# Mutating a nanobody against a Bacteroidales DUF4248 protein

The target, a DUF4248 domain-containing protein from Bacteroidales: MENFKIRAYGIGELACCYFPDITVGAARRKLMYWISLQPDLVAALRASGFNGRVRSFLPVQVRLIVEALGEP

The starting nanobody (numbered sequentially along the chain): QVQLQESGGGLVQAGGSLRVSCAASGRTSGILMMAWFRQAPGKEREFLAAMSTGGIINYGDSVRGRFTISRDYAKNSVDLQLDGLRPEDTAVYYCAALLLLVVGRIRPLRFYWGQGTQVTVSS

All structures and effects here come from a prediction model and may not reflect real binding.

## Trial 1: F111Y

Phe111, in the binder's CDR3, rested against target Ala43 and Ala44. With F111Y, the binder was predicted to grip the target worse, so the starting design remained the baseline. The variant could not be placed reliably. The added hydroxyl may have been awkward to accommodate against nonpolar alanines.

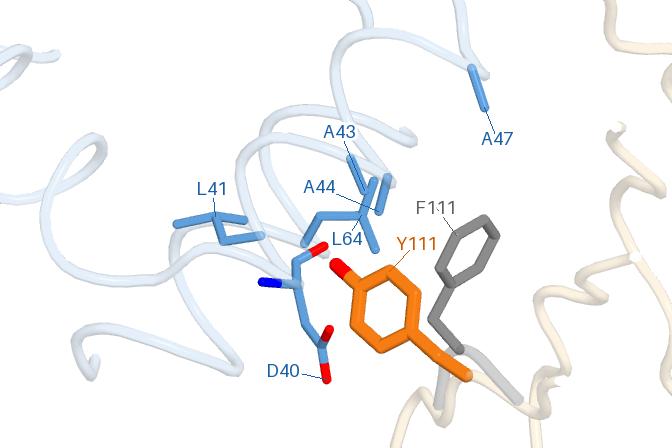
F111Y overlaid on the earlier pose near target Asp40, Ala43 and Ala44, with the old side chain gray, the new one orange and target residues blue. The close-ups each come from a single predicted structure, whose polar contacts are dashed; some don't hold up in repeat predictions, and the text doesn't count them.

## Trial 2: S52T

The binder was changed by S52T, at a CDR2 serine with no consistent target contact. What followed for predicted binding was no net effect, and Ser52 stayed. The pose shifted: Thr52 and binder Ile56 met target Val60, while framework Phe37 and Phe47 lost target Ala43 and Arg46, respectively. Gains and losses apparently cancelled.

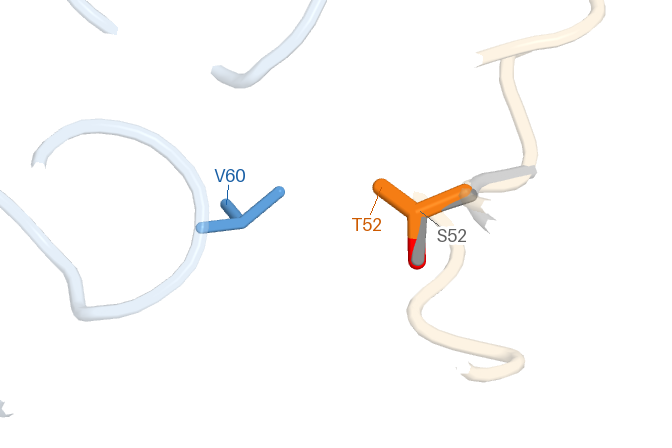
S52T beside target Val60, with the old binder overlaid on the new pose.

## Trial 3: L100T

Leu100, in CDR3, only grazed target Arg63. Modeling suggested that, upon L100T, the binder gained a great deal of affinity, and this variant became the baseline.

Thr100 itself just brushed target Glu67, but the pose moved. Binder Leu32 settled against target Leu64 and Glu67, Met33 traded target Ser48 for Ala44, and the framework contacts with target Ala43 and Arg46 went. The shorter side chain probably made room for a better seating of CDR1.

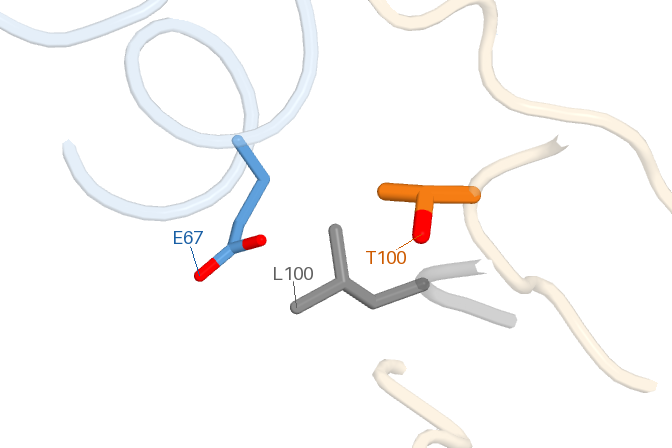
L100T beside target Glu67, with the old binder overlaid on the new pose.

## Trial 4: F111W

In the new baseline, Phe111 lay against target Asp40, Ala43 and Ala44, and its backbone hydrogen-bonded to Asp40. Upon F111W, predicted binding worsened, and the mutation was dropped.

Trp111 covered the same residues, and binder Arg110 gained a salt bridge to target Asp40. However, binder Met33 exchanged target Ala44 and Ala47 for Ser48, and Leu109 lost its backbone hydrogen bond to target Gln38. Together with the tyrosine result, this suggested little room for anything larger than phenylalanine.

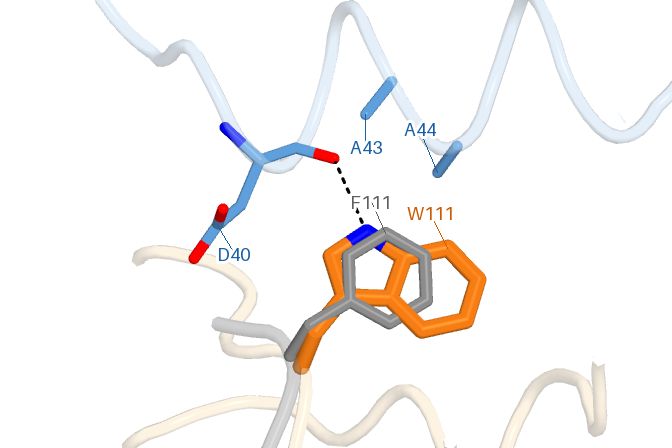
F111W with target Asp40, Ala43 and Ala44.

## Trial 5: R110K

Arg110, in CDR3, made only light contact with target Asp40. With R110K, the modelled grip was about the same, and the baseline was unchanged. Lysine was just as loosely engaged and kept the positive charge near the aspartate, which likely made the two interchangeable.

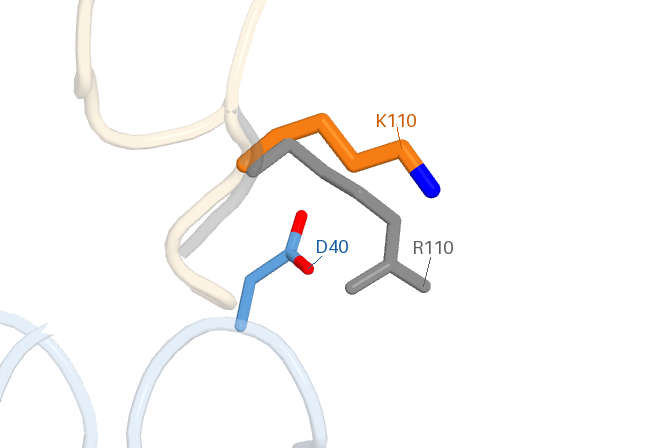
R110K beside target Asp40.

## Trial 6: L32F

L32F changed the CDR1 leucine nestled against target Leu64 and Glu67. The predicted consequence was severe impairment, so Leu32 stayed. No dependable binding arrangement emerged. A rigid ring may have been a poor match for the space that leucine filled.

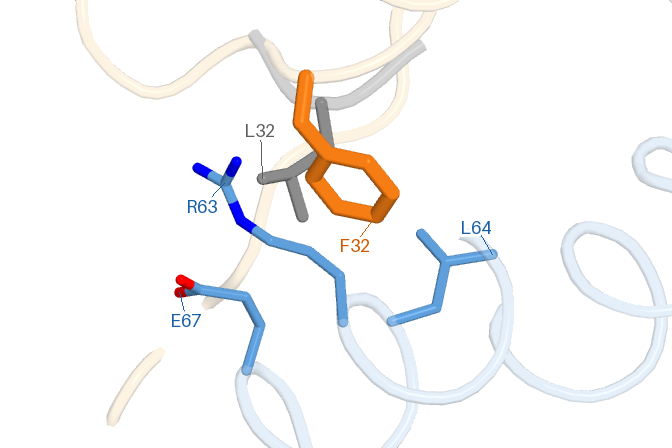
L32F overlaid on the earlier pose near target Arg63, Leu64 and Glu67.

## Trial 7: S52W

By now, Ser52 in CDR2 lay at the fringe of target Val60. Modeling suggested that, upon S52W, the binder lost much of its affinity, and the variant was set aside. Its placement on the target was uncertain. Since threonine had been tolerated earlier, tryptophan's bulk was the likely problem.

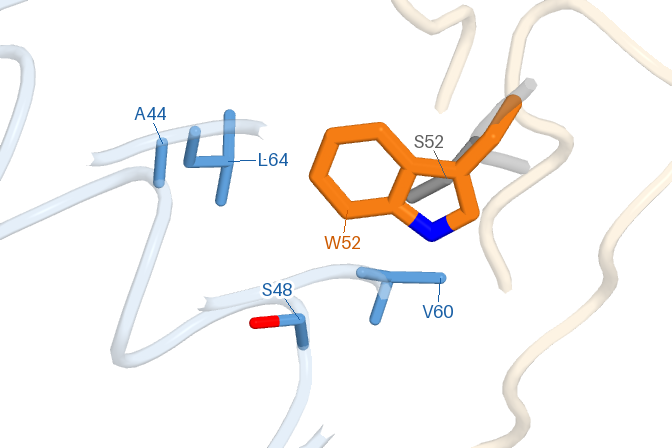
S52W with target Ala44, Ser48, Val60 and Leu64.

## Trial 8: N58Y

Asn58, in CDR2, hydrogen-bonded to the backbone of target Ala47 and touched Ala47 and Ser48. Under N58Y, computed binding worsened sharply, and asparagine was retained. The model settled on no convincing complex. Tyrosine probably could not reproduce the short amide's hydrogen bond, and may also have crowded the site.

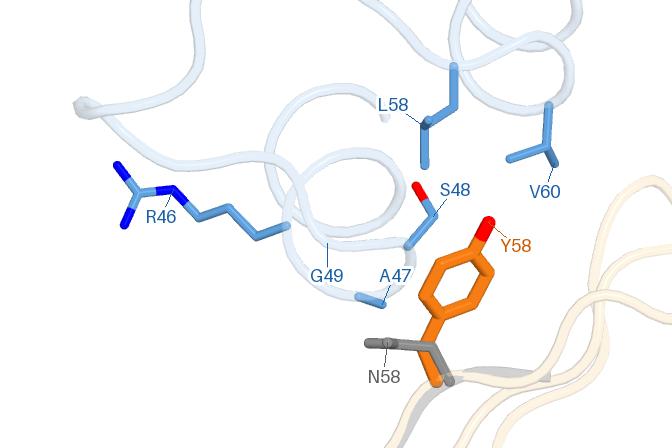
N58Y with target Arg46, Ala47, Ser48 and Gly49.

## Trial 9: L32Y

Binder Leu32 still sat against target Leu64 and Glu67. With L32Y, the binder was expected to hold the target less well, and the baseline stood.

Tyr32 ended up on target Val60 in a shifted pose. The framework contacts with target Ala43 and Arg46 returned, while binder Met33 lost target Ala44 and Ala47. The ring seemed to undo part of the seating gained with Thr100.

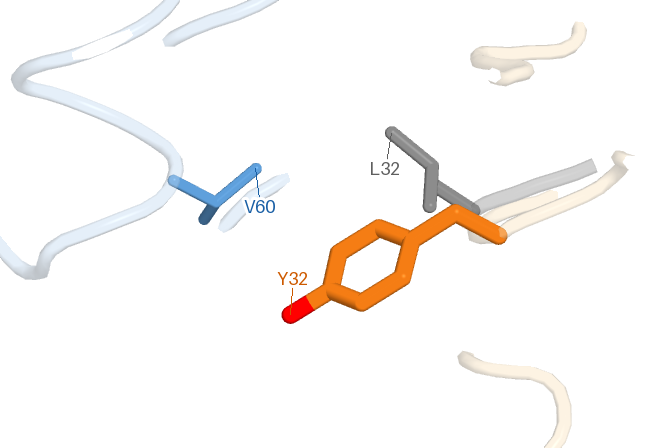
L32Y beside target Val60, with the old binder overlaid on the new pose.

## Trial 10: A50Y

A50Y altered a CDR2 alanine in glancing contact with target Ala47. A large impairment of predicted binding followed, so Ala50 remained. The variant had no trustworthy pose. The light contact probably reflected alanine's small size, without enough spare room for a ring.

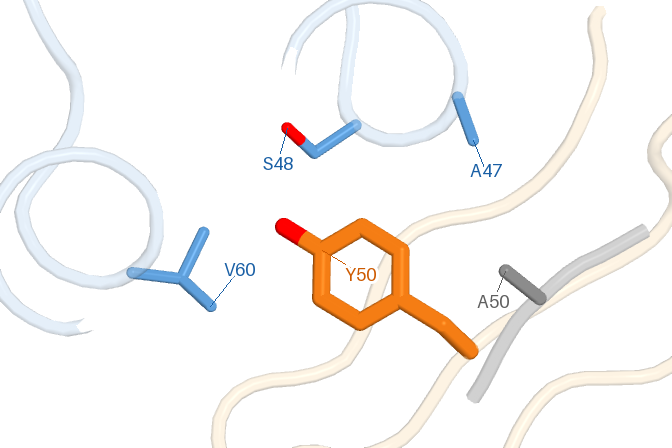
A50Y with target Ala47, Ser48 and Val60.

## Trial 11: I56Y

Ile56, also in CDR2, only skimmed target Val60. Modeling suggested that, upon I56Y, the binder gained affinity, and the mutation joined L100T in the baseline.

Tyr56 lay against target Ser48, Leu58 and Val60 and hydrogen-bonded to the Ser48 backbone. This patch plausibly suited tyrosine because it offered both nonpolar surface for the ring and a partner for the hydroxyl. That apparently outweighed binder Met33 losing its packing with target Ala47.

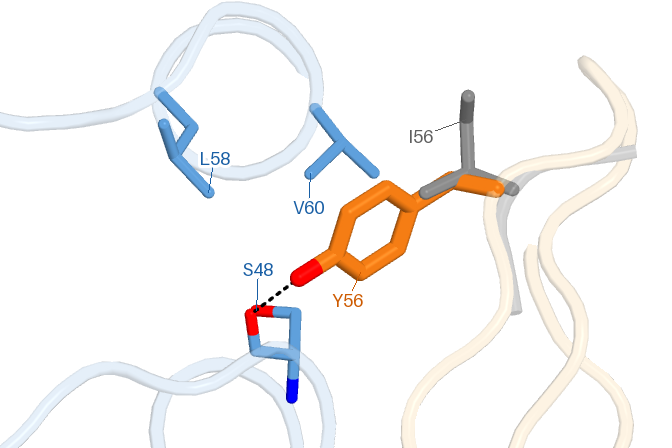
I56Y with target Ser48, Leu58 and Val60.

## Trial 12: M33V

Met33, in CDR1, lightly touched target Ala44, Ala47, Ser48 and Leu64. Upon M33V, predicted binding deteriorated greatly, and methionine was kept. The complex could not be modelled with confidence. A long, flexible side chain may have filled the gap between these residues in a way that short, branched valine could not.

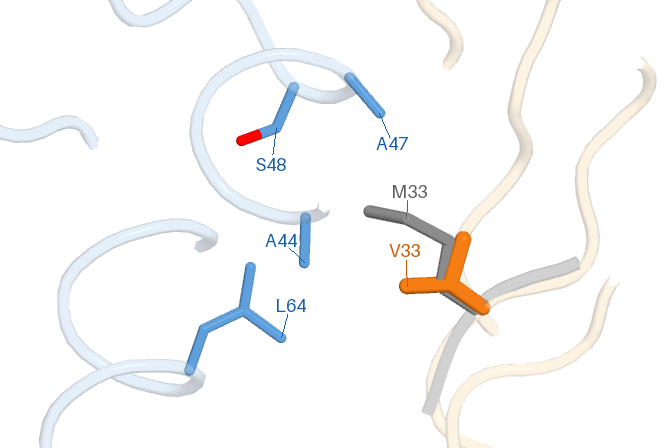
M33V overlaid on the earlier pose near target Ala44, Ala47, Ser48 and Leu64.

## Trial 13: L32F

Binder Leu32 had kept its contacts with target Leu64 and Glu67 in the Tyr56 baseline. With L32F in this background, the predicted grip was far weaker, and the baseline did not change. Phe32 reached target Glu67 but no longer lay against Leu64, suggesting that the leucine-to-leucine fit was what mattered.

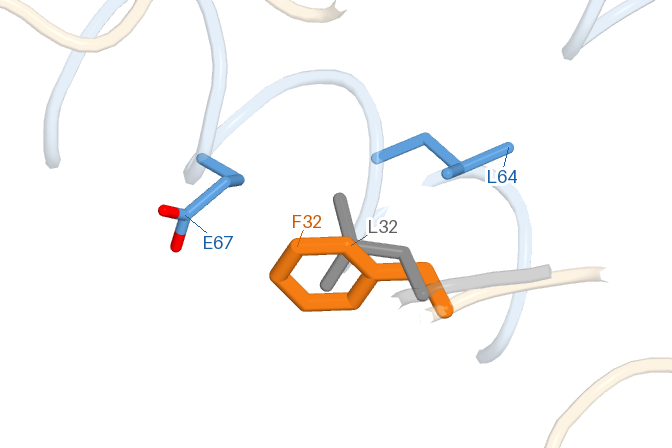
L32F with target Leu64 and Glu67.

## Trial 14: R107K

The binder was changed by R107K, at a CDR3 arginine loosely touching target Gln38, Glu67 and Ala68. There was no net effect on modelled binding, so Arg107 stayed. Lysine brushed the same residues, and either long, positive side chain presumably suited the neighborhood of the glutamate.

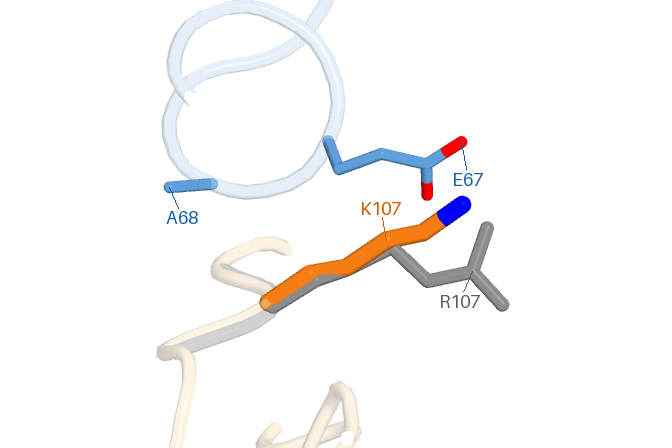
R107K with target Glu67 and Ala68.

## Trial 15: L32V

L32V shortened the CDR1 side chain lying on target Leu64 and Glu67. Modeling suggested a large loss of affinity, and leucine remained. Val32 hardly reached target Leu64, and binder Leu109 lost contact with target Glu67. With both aromatics and a smaller aliphatic faring worse, this position appeared to need leucine's particular length and shape.

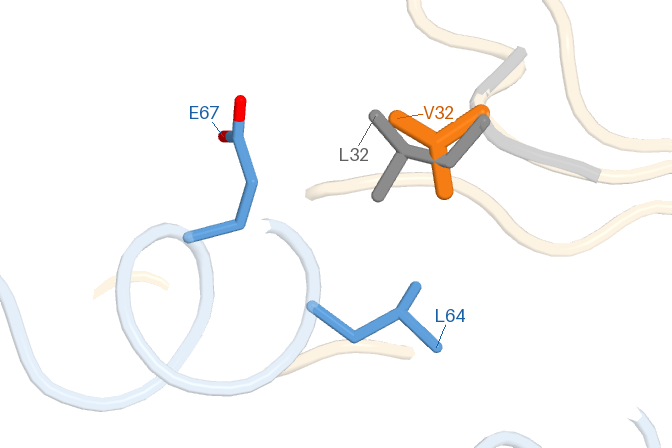
L32V with target Leu64 and Glu67.

## Trial 16: P108F

Pro108, in CDR3, made marginal contact with target Gln38. Upon P108F, predicted binding improved, and the mutation was carried into the baseline.

Phe108 leaned against target Gln38. Binder Arg107 gained a backbone hydrogen bond to that glutamine, and Thr100 gained a hydrogen bond to target Glu67. The ring offered a broader surface, and removing proline may also have let the loop settle closer.

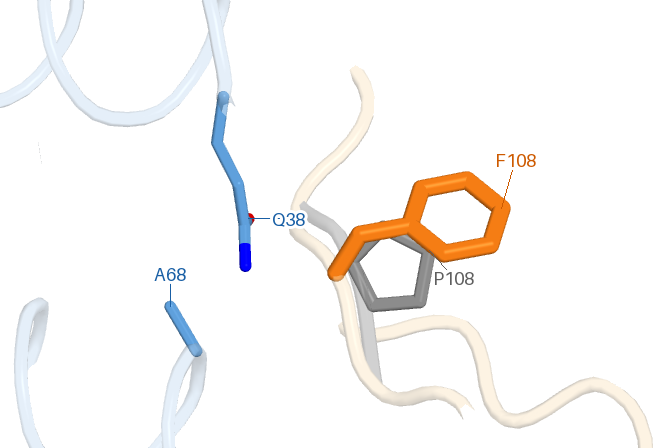
P108F with target Gln38 and Ala68.

## Trial 17: T100V

Binder Thr100, in CDR3, now hydrogen-bonded to target Glu67. With T100V, the binder was predicted to grip about equally well, and threonine was kept. Val100, similar in shape but lacking the hydroxyl, simply rested against Glu67. The earlier gain over leucine therefore probably owed more to compact shape than to hydrogen bonding.

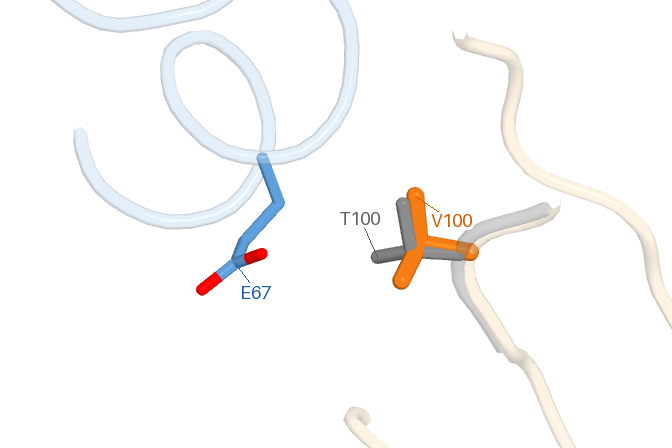
T100V beside target Glu67.

## What this target wants from a binder

The best design carried I56Y, L100T and P108F. It had a confidently modelled interface and was predicted to bind far better than the start.

Final sequence: QVQLQESGGGLVQAGGSLRVSCAASGRTSGILMMAWFRQAPGKEREFLAAMSTGGYINYGDSVRGRFTISRDYAKNSVDLQLDGLRPEDTAVYYCAALLTLVVGRIRFLRFYWGQGTQVTVSS

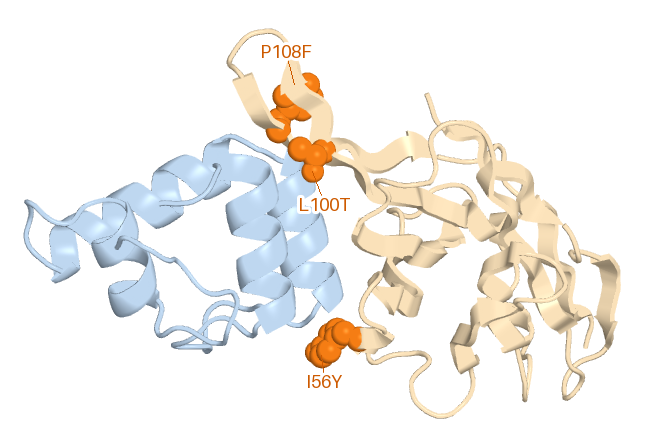
The final complex, with the target pale blue, the binder pale orange and side chains that differ from the start as orange spheres.

The predictions favored closely fitted nonpolar side chains over the target's helices: Leu32 on target Leu64 and Glu67, Met33 on target Ala44, and Phe111 on target Asp40, Ala43 and Ala44. Binder Leu109, Leu98 and Phe47 added to this surface, though none was varied. Position 100 did best with a compact, branched residue, either threonine or valine.

Around that core, the predictions favored Asn58 bonding to the backbone of target Ala47, Tyr56 on the target's Ser48, Leu58 and Val60 patch, and Phe108 against target Gln38. Binder Arg107 and Arg110 ended in salt bridges with target Glu67 and Asp40, respectively, although lysine had served equally well before those bridges formed.

The predictions argued against aromatic rings at binder positions 32, 50 and 58, tryptophan at 52, larger rings at 111, and valine at 32 or 33. A light contact alone did not signal spare room: new rings paid off only at 56 and 108, where they reached loop residues of the target.